Sequence changes in a nanobody modelled against the phosphocarrier protein HPr

The nanobody studied here covered a mostly flat face of the phosphocarrier protein HPr, a bacterial protein that passes phosphate along during sugar uptake. Strands form the middle of this face, and loops and one helix supply its edges. Small and greasy side chains lie beside threonines in the centre, while acidic and basic residues are scattered around them. All effects on binding described below, like the structures themselves, were computed by a structure prediction model, and none was measured in a laboratory.

The target sequence was: MGVGSVERAITVAATAGLHARPAAEFVRLASAHPGAVEVRAEGRPPVDGASILGLMTLDVDRGETIVVAVDGPEAEALLDRLEAILDPG

The starting nanobody sequence was: QVQLVESGGGLVQAGGSLRLSCAASGSIDRILLMGWYRQAPGKQRELVATINSGGRIYYADSVKGRFTISRDNAKNTVYLQMNSLKPEDTAVYYCRHIIWVGGRLNYYWGQGTQVTVSS

This is the structural model for those sequences.
Amino acid sequence: MGVGSVERAITVAATAGLHARPAAEFVRLASAHPGAVEVRAEGRPPVDGASILGLMTLDVDRGETIVVAVDGPEAEALLDRLEAILDPG
Amino acid sequence: QVQLVESGGGLVQAGGSLRLSCAASGSIDRILLMGWYRQAPGKQRELVATINSGGRIYYADSVKGRFTISRDNAKNTVYLQMNSLKPEDTAVYYCRHIIWVGGRLNYYWGQGTQVTVSS
Repeated sequence: MGVGSVERAITVAATAGLHARPAAEFVRLASAHPGAVEVRAEGRPPVDGASILGLMTLDVDRGETIVVAVDGPEAEALLDRLEAILDPG
Repeated sequence: QVQLVESGGGLVQAGGSLRLSCAASGSIDRILLMGWYRQAPGKQRELVATINSGGRIYYADSVKGRFTISRDNAKNTVYLQMNSLKPEDTAVYYCRHIIWVGGRLNYYWGQGTQVTVSS
């Protein structure tokens, strides 16, 4: 049973958007997670958050909003860390 | 279905204030994000501010320090307090939300409310 599936909308504030260093850090955290991490942007198919090629396909810039879905243990904690990468304020 | 209705727009002199409201109604499972966009004549629609389900807030650089987004979750209503208004803030303001409805992720827009700032 997939317990702990959680979704969060994140407006990207990082200057580089979901590219370069923020994207690499996002993938690193998502790849270490024992469950699934999925990223969605309006009008695009969902992508694997652990895939750098997937994230590049979304082409998300600063000021755009994505929805991140996390399945598995510690989903809220992972989402907090992923959000901090994208909105480092 | 889900409906977003904006209110609170109007005509105000530069330096003044307005407070916009956007009430969401209908069959709503969960609101993931509430937001405000604006569109001036002849320009592209631009993001103004968002607040997500966890309370995390984003502001466009052009409005930081002057506008404040807030919400009342019991009423499914988001607000935009606009202070120190400038003629450049003249636009139609739209609310735009990301909402789970029927187990699906949906994006909704309101009809817009006009804000006019005279010099």

Residues are numbered sequentially along each chain, not by an antibody scheme. In the starting model, three nanobody residues in the first binding loop (CDR1) faced the target's strands: Arg30 formed a salt bridge with Glu7, Leu32 packed against Val67, and Leu33 packed against Ala9. In CDR2, Thr50 hydrogen-bonded to Thr11, Asn52 to Glu83 and the backbone of Ala9, and Arg56 paired with Asp87, while Tyr58 lay over Thr11, Ala13 and Gly63. In CDR3, Arg96 and Tyr107 met Glu42, Trp100 met Glu7, and Ile98 and Leu105 covered Val67. Each variant below was built on the best design so far.

The first variant carried p.Tyr58Asp in CDR2 with p.Ile98Phe, p.Leu105Phe and p.Tyr107Phe in CDR3. It ranked far worse, and the starting design was kept. The model did not settle on a placement for the variant, so its new contacts cannot be read. Tyr58 had packed on Thr11, Ala13 and Gly63, and one possible reason is that aspartate offers a small charged group where a broad ring had been. The three phenylalanine changes may have contributed as well.

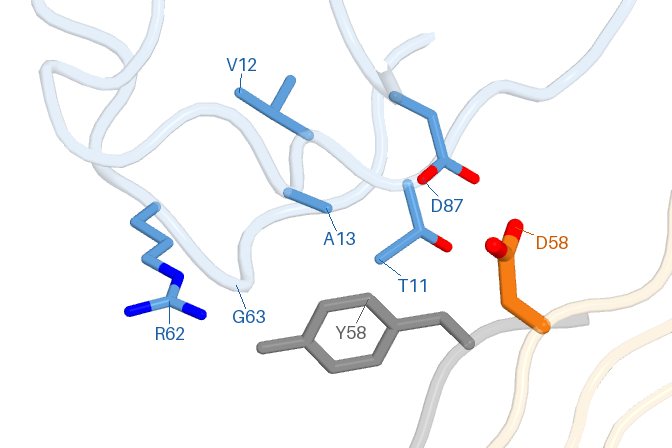
Close-up of p.Tyr58Asp near the target's Thr11, Ala13 and Gly63, with the old side chain in gray, the new one in orange and the target's residues in blue. Throughout, dashed lines are the polar contacts of just the one model drawn; the description keeps to bonds found in a majority of the models.

The next variant made a single change in CDR1, p.Leu33Gln. It ranked far better and became the best design so far. Leu33 had only packed on Ala9. Gln33 packed on Thr65 and hydrogen-bonded to both Thr11 and Thr65. The likely reason is polarity: an amide can satisfy the two threonines, whereas leucine cannot.

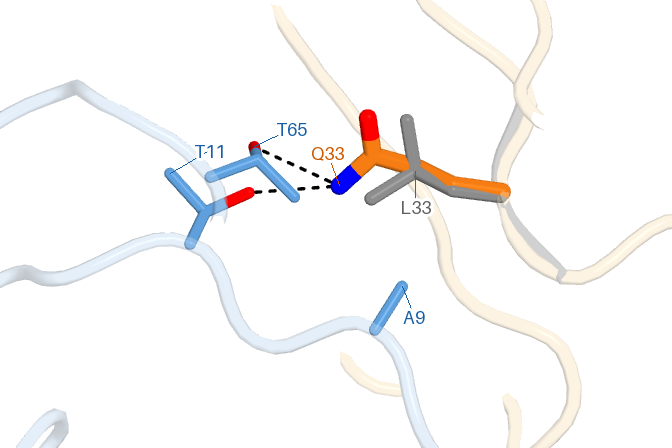
Close-up of p.Leu33Gln with the target's Ala9, Thr11 and Thr65.

Four changes were then combined: p.Asn52Tyr and p.Arg56His in CDR2, and p.Arg96Tyr and p.Ile98Glu in CDR3. The variant was predicted to destabilize the complex severely, and it was not carried forward. No reliable placement emerged. The residues replaced had held hydrogen bonds to Glu83 and the backbone of Ala9 (Asn52), salt bridges to Glu83 and Asp87 (Arg56), a salt bridge to Glu42 (Arg96), and packing on Thr65 and Val67 (Ile98). Losing positive charge opposite three acidic residues may have hurt, but the four effects cannot be separated.

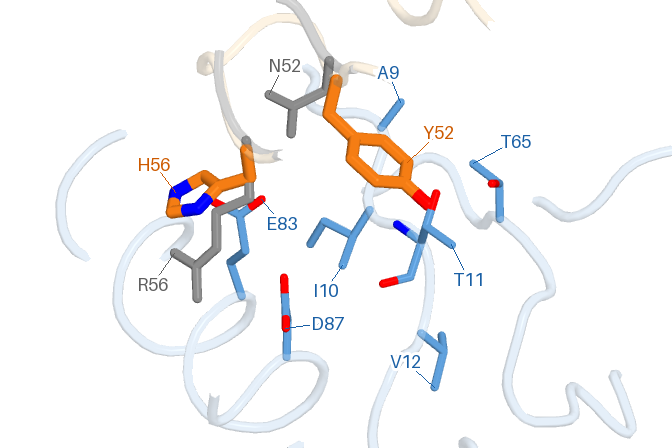
Close-up of p.Asn52Tyr and p.Arg56His near the target's Ala9, Glu83 and Asp87, with the variant laid onto the earlier design's pose.

At the far end of CDR3, p.Tyr107Phe was tested alone. The modelled interface deteriorated greatly, and the best design so far was unchanged. Both rings packed on Glu42. Gln33 gained packing on Ala9 and Trp109 a hydrogen bond to Glu42, but Leu32 lost its packing on Val67. The only group removed was tyrosine's hydroxyl, so a polar ring may suit this acidic neighbour better, although the contacts do not account for so large a drop.

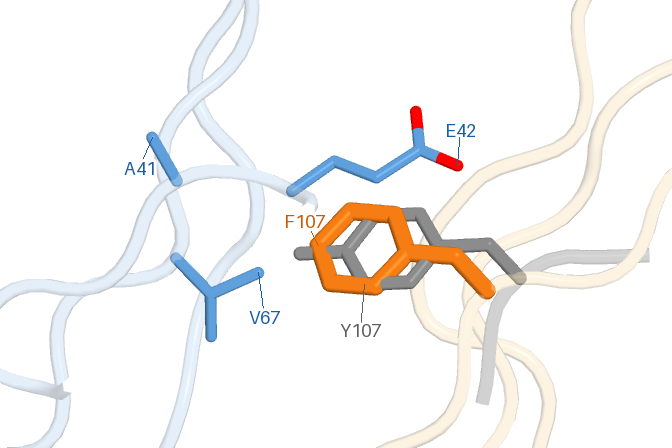
Close-up of p.Tyr107Phe near the target's Ala41, Glu42 and Val67.

Another variant joined p.Leu32Glu and p.Gln33Ser in CDR1 to p.Thr50Asn in CDR2 and p.Tyr107Asn in CDR3. It ranked far worse and was set aside. Its placement was too uncertain to give new contacts. Leu32 had packed on Val67, Gln33 had bonded to Thr11 and Thr65, Thr50 had bonded to Thr11, and Tyr107 had packed on Glu42. Serine is shorter than glutamine and may not have reached both threonines, but any of the four changes could have been responsible.

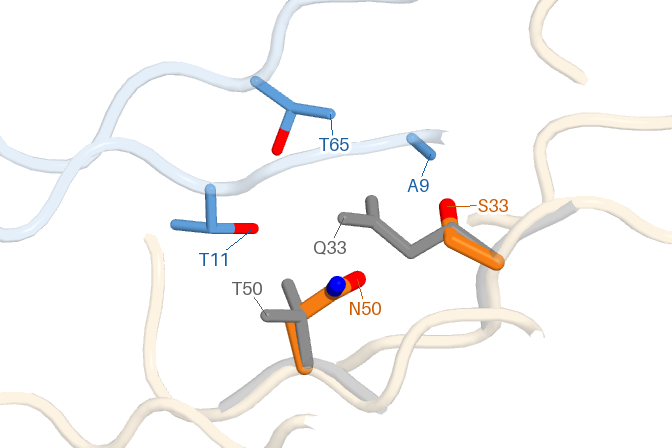
Close-up of p.Gln33Ser and p.Thr50Asn near the target's Ala9, Thr11 and Thr65, with the variant laid onto the earlier design's pose.

Two CDR2 changes, p.Thr50Ile and p.Tyr58Phe, were next made together with p.Leu105Tyr and p.Tyr107Lys in CDR3. This variant too was predicted to destabilize the complex by a wide margin, so the best design so far stood. The model gave no dependable view of the new side chains. Before the changes, Thr50 had bonded to Thr11, Tyr58 had covered Thr11, Ala13 and Gly63, Leu105 had packed on Arg40 and Val67, and Tyr107 had packed on Glu42. Isoleucine cannot replace threonine's side-chain hydrogen bond, which may be part of the cause.

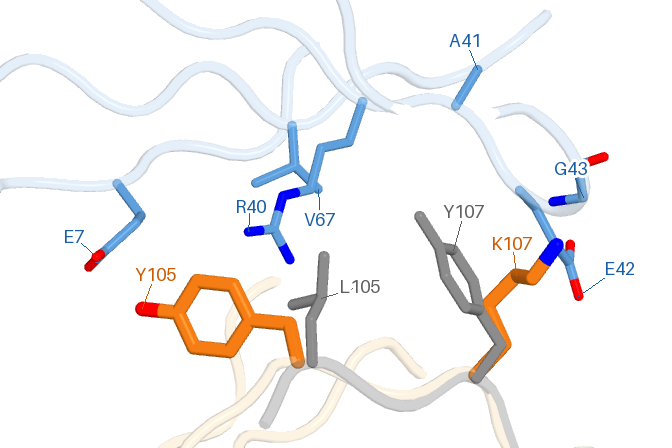
Close-up of p.Leu105Tyr and p.Tyr107Lys near the target's Arg40, Glu42 and Val67, with the variant laid onto the earlier design's pose.

A smaller combination paired p.Tyr58Phe in CDR2 with p.Ile98Thr in CDR3. It ranked far worse and was not kept. The position of the variant on the target was again unclear. Tyr58 had rested on Thr11, Ala13 and Gly63, and Ile98 on Thr65 and Val67. Threonine is less greasy than isoleucine, so packing against Val67 may have weakened. The loss of tyrosine's hydroxyl is an equally open explanation.

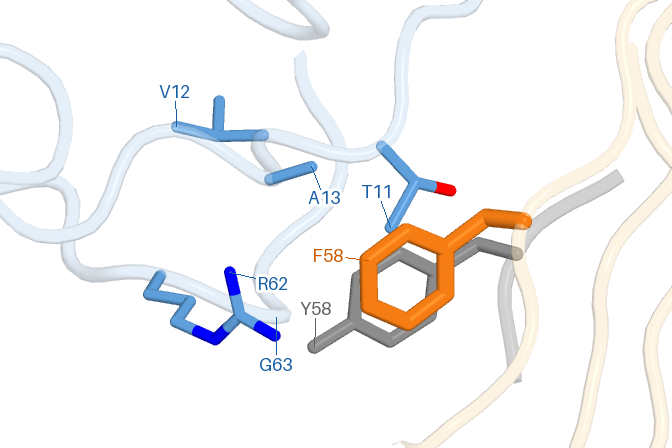
Close-up of p.Tyr58Phe near the target's Thr11, Ala13 and Gly63.

In CDR3, p.Arg96Tyr was made alone. The variant ranked worse, though not drastically, and the best design so far remained in place. Arg96 had formed a salt bridge with Glu42, whereas Tyr96 packed on the same glutamate and hydrogen-bonded to it. The contact therefore survived in another form, and the loss of opposite charges probably explains the decline.

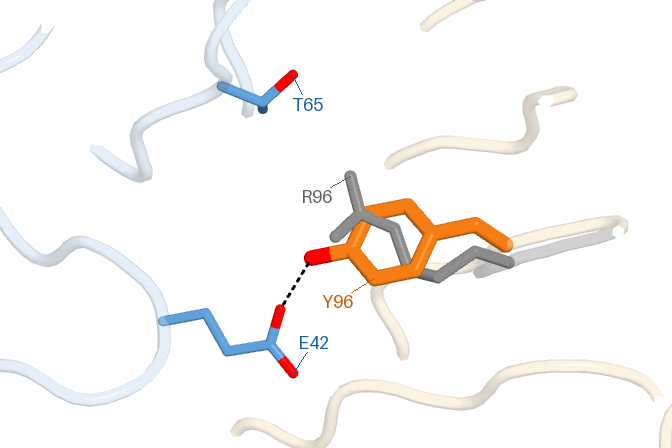
Close-up of p.Arg96Tyr near the target's Glu42 and Thr65.

The single CDR1 change p.Arg30Lys left the predicted ranking about the same, and the design without it was retained. Arg30 had formed a salt bridge with Glu7, while Lys30 made only marginal contact with it. Lysine keeps the positive charge, which may be enough at this spot.

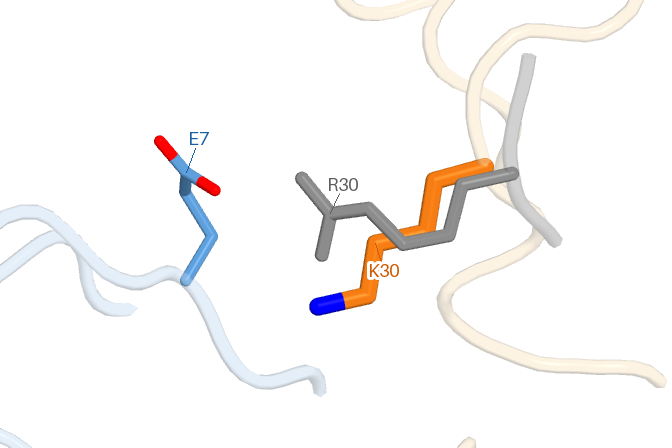
Close-up of p.Arg30Lys near the target's Glu7.

The following variant combined p.Arg56Lys in CDR2 with p.Trp100Arg in CDR3. It ranked better, and both changes were carried forward. Lys56 still packed on Glu83 and Asp87 but lacked the salt bridges and backbone hydrogen bond that Arg56 had made. Arg100 exchanged Trp100's packing on Glu7 for a salt bridge, at the price of lying near the like-charged Arg40. Leu32 also came to pack on Glu7. The new charge pair with Glu7 is a plausible source of the gain, but the two changes were never tested apart.

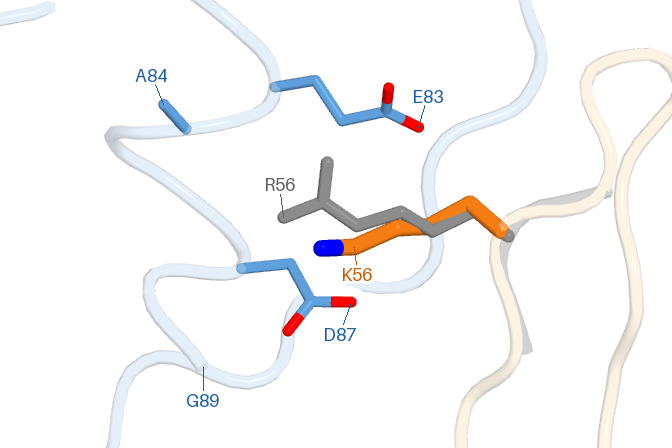
Close-up of p.Arg56Lys near the target's Glu83 and Asp87.

On this new background, p.Thr50Asn, p.Lys56Tyr and p.Tyr58Asn in CDR2 were combined with p.Arg100Asn in CDR3. The modelled interface deteriorated greatly, and the variant was dropped. The nanobody now sat elsewhere on the target. Asn50 had no steady partner, Tyr56 packed on Gly72 and Pro73, Asn58 packed on Val3 and bonded to its backbone, and Asn100 packed on and hydrogen-bonded to Asp48. The earlier contacts with Thr11, Glu83, Asp87 and Glu7 were gone. Two positive charges had been removed, which may have loosened the hold on the acidic residues, but the change responsible for the shift cannot be identified.

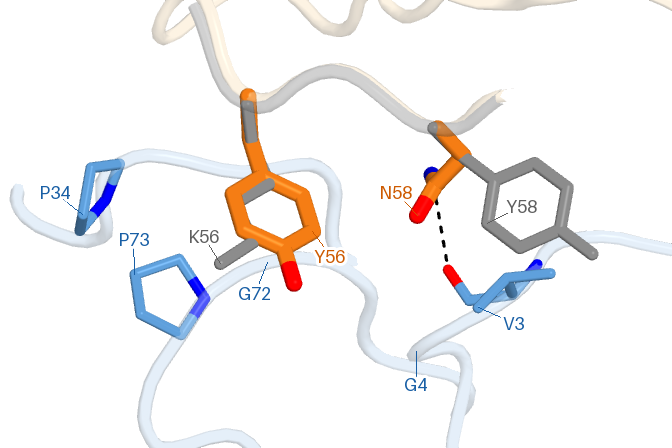
Close-up of p.Tyr58Asn and p.Lys56Tyr near the target's Val3, Gly72 and Pro73, with the old binder laid onto the new pose.

Two CDR3 changes followed together, p.Leu105Asp and p.Tyr107Trp. The pair ranked far worse, and the best design so far kept Leu105 and Tyr107. Trp107 spread its packing from Glu42 to Arg40, Ala41 and Val67 as well, and Trp109 gained a hydrogen bond to Glu42. Leu105, however, had packed on Val67, while Asp105 lay near the like-charged Glu7 and reached Arg40 only through a hydrogen bond from its own backbone. Repulsion between the two acids may have outweighed the wider packing of the tryptophan.

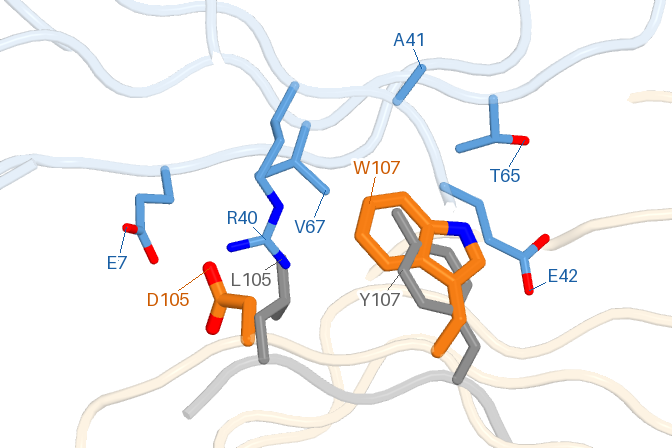
Close-up of p.Tyr107Trp and p.Leu105Asp near the target's Glu7, Arg40, Glu42 and Val67.

The single change p.Tyr107Arg was predicted to destabilize the complex strongly, and it was rejected. Arg107 kept the packing on Glu42, added a salt bridge to it and hydrogen-bonded to the backbone of Thr65. Meanwhile, Arg96 lost its own salt bridge with Glu42. One charge pair thus seems to have replaced another, with the aromatic ring given up, though this hardly explains the full size of the drop.

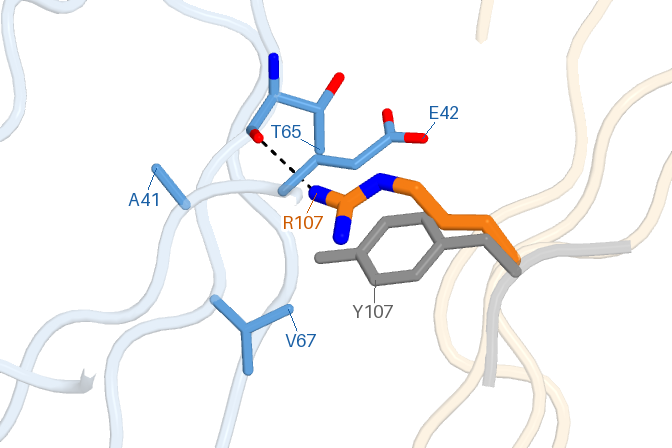
Close-up of p.Tyr107Arg near the target's Glu42 and Thr65.

In CDR2, p.Tyr58Trp was made alone. It ranked far worse, so Tyr58 stayed. Both residues packed on Thr11, Ala13 and Gly63, and the listed contacts do not explain the result. Tryptophan's greater bulk may fit poorly here, but that is only a guess.

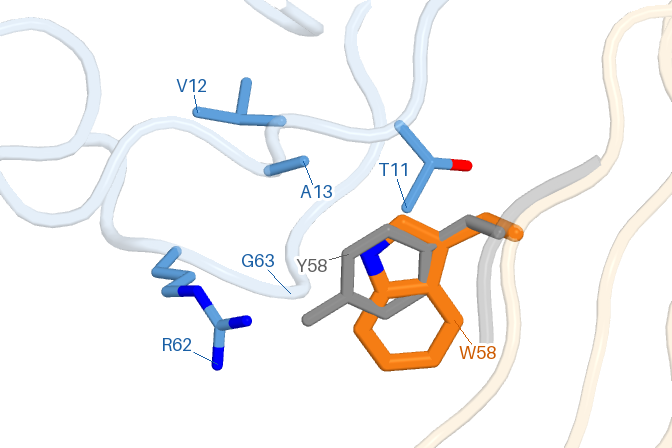
Close-up of p.Tyr58Trp near the target's Thr11, Ala13 and Gly63.

A further variant brought together p.Met34Thr in CDR1 and p.Arg100Trp, p.Leu105Asp and p.Tyr107Trp in CDR3. It ranked better and became the best design so far. Position 34 had no steady target contact before or after. Trp100 replaced Arg100's salt bridge with a hydrogen bond to Glu7 and packed on Glu7, Arg40 and Val67. Asp105 packed on Arg40 and Val67 and formed a salt bridge with Arg40, and Trp107 packed on Ala41, Glu42 and Thr65. Gln33 gained packing on Ala9, Lys56 a hydrogen bond to the backbone of Asp87, and Trp109 one to Glu42, while Arg96 lost its salt bridge with Glu42. The opposite charges of Asp105 and Arg40 probably helped, but the credit belongs to the four changes jointly.

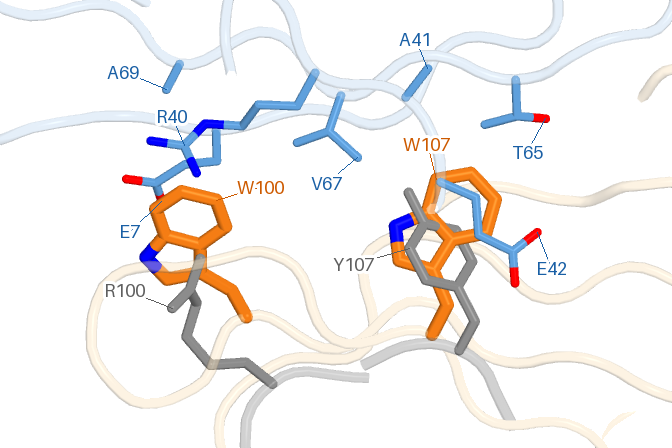
Close-up of p.Arg100Trp and p.Tyr107Trp near the target's Glu7, Arg40, Glu42 and Val67.

The next set was p.Arg30Thr in CDR1, p.Ile57Pro and p.Tyr58Trp in CDR2, and p.Arg96Trp in CDR3. The variant ranked far worse and was discarded. Its placement could not be trusted. Arg30 had paired with Glu7 and Tyr58 had packed on Thr11 and Ala13, whereas Ile57 had no steady contact and Arg96 only grazed Thr65. Loss of the positive charge facing Glu7 may have mattered, but the four changes remain entangled.

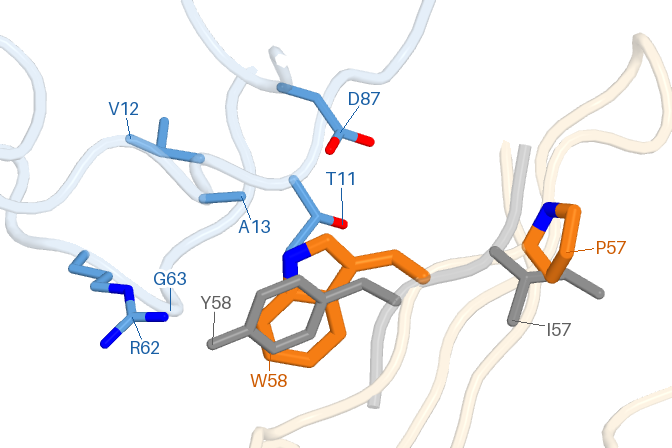
Close-up of p.Tyr58Trp and p.Ile57Pro near the target's Thr11, Ala13 and Gly63.

Next came p.Arg30Gly in CDR1 with p.Trp100Phe in CDR3. The modelled interface deteriorated greatly, and the best design so far was left as it was. Gly30 had no steady contact in place of the salt bridge to Glu7. Phe100 still packed on Glu7 but lost the hydrogen bond to it and the packing on Arg40 and Val67. Nearby, Asp105 no longer packed on Arg40, nor Trp107 on Ala41. Phenylalanine is smaller than tryptophan and lacks its polar group, which fits the thinner contact, though the glycine shares the blame.

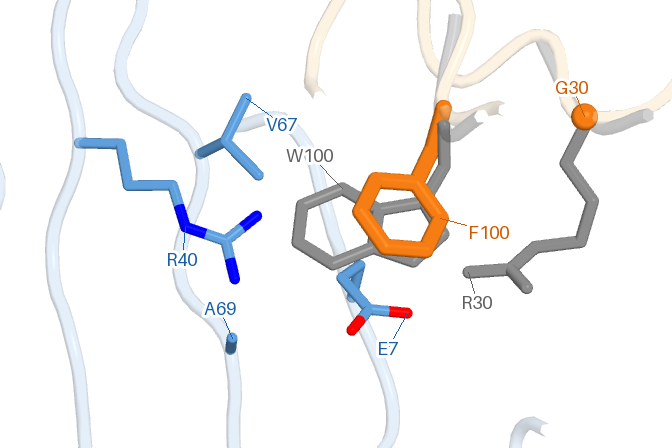
Close-up of p.Trp100Phe and p.Arg30Gly near the target's Glu7, Arg40 and Val67.

Another variant combined p.Gln33Leu in CDR1, p.Lys56Arg in CDR2, and p.Asp105Leu and p.Trp107Tyr in CDR3. It ranked far worse and was not adopted. Leu33 kept its packing on Ala9 and Thr65 but lost the hydrogen bonds to Thr11 and Thr65. Leu105 lost the salt bridge with Arg40, and Tyr107 packed on Glu42 alone. Arg56 held its contacts with Asp87 and added a salt bridge with Glu83, and Arg96 regained its pairing with Glu42. Ile98 no longer packed on Val67, and Trp109 lost its bond to Glu42. The missing polar contacts probably outweighed the charge pairs gained, although no single change can be blamed.

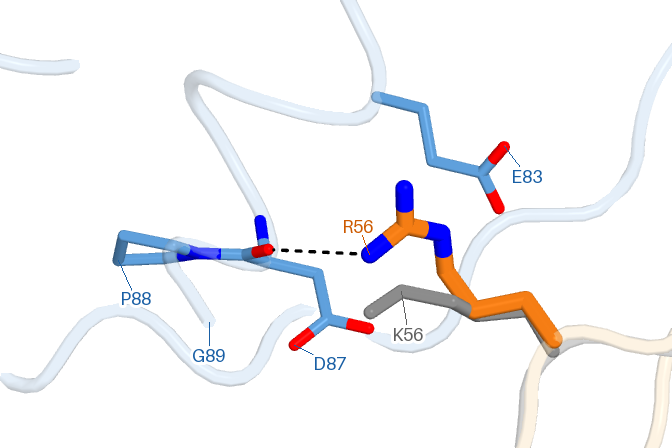
Close-up of p.Lys56Arg near the target's Glu83 and Asp87.

The best design overall was therefore the variant that introduced Thr34, Trp100, Asp105 and Trp107, built on the earlier Gln33 and Lys56. It was predicted to rank far better than the starting nanobody, with a confidently modelled interface. Position 100 had returned to its original tryptophan, so five residues differed from the start: Gln33, Thr34, Lys56, Asp105 and Trp107.

The final nanobody sequence was: QVQLVESGGGLVQAGGSLRLSCAASGSIDRILQTGWYRQAPGKQRELVATINSGGKIYYADSVKGRFTISRDNAKNTVYLQMNSLKPEDTAVYYCRHIIWVGGRDNWYWGQGTQVTVSS

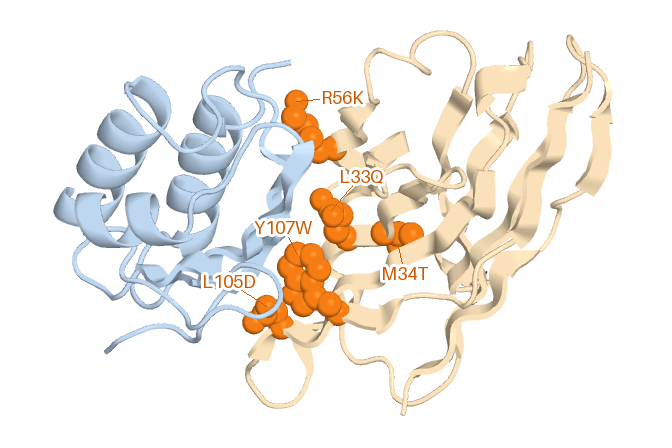
The whole final complex, with the target in pale blue, the binder in pale orange and the side chains that differ from the start shown as orange spheres.

Taken together, the predictions favor a binder that meets the threonines at the centre of this face with polar side chains and its charged edges with opposite charges. The clearest lesson concerns position 33, where glutamine, reaching Thr11 and Thr65, was strongly preferred to leucine when tested alone. Serine there, and a return to leucine, appeared only in combinations that ranked far worse. Position 58 favors tyrosine over Thr11 and Ala13: tryptophan alone ranked far worse, and no combination that replaced this tyrosine did well. Thr50 and Asn52, which bond to the same central strand, are best kept, though they were changed only alongside other residues.

Around the edge, the target's Glu7, Glu83 and Asp87 favor positive or hydrogen-bonding partners. Lysine did as well as arginine at position 30, and lysine at 56 belonged to the best design, though its own share is unproven. In CDR3, the predictions favor a greasy residue at 98 over Val67, and a tryptophan at 100 that can both pack and bond to Glu7. Position 107 seems to want a polar aromatic residue near Glu42, since phenylalanine and arginine each ranked far worse alone. Its tryptophan did well only together with Asp105, Trp100 and Thr34. Asp105 likewise depends on its setting, favorable in the model when paired with Arg40 and unfavorable when close to Glu7. What the predictions advise against is acid placed beside the target's acids, loss of the polar contacts to Thr11 and Thr65, and the assumption that an added salt bridge always helps.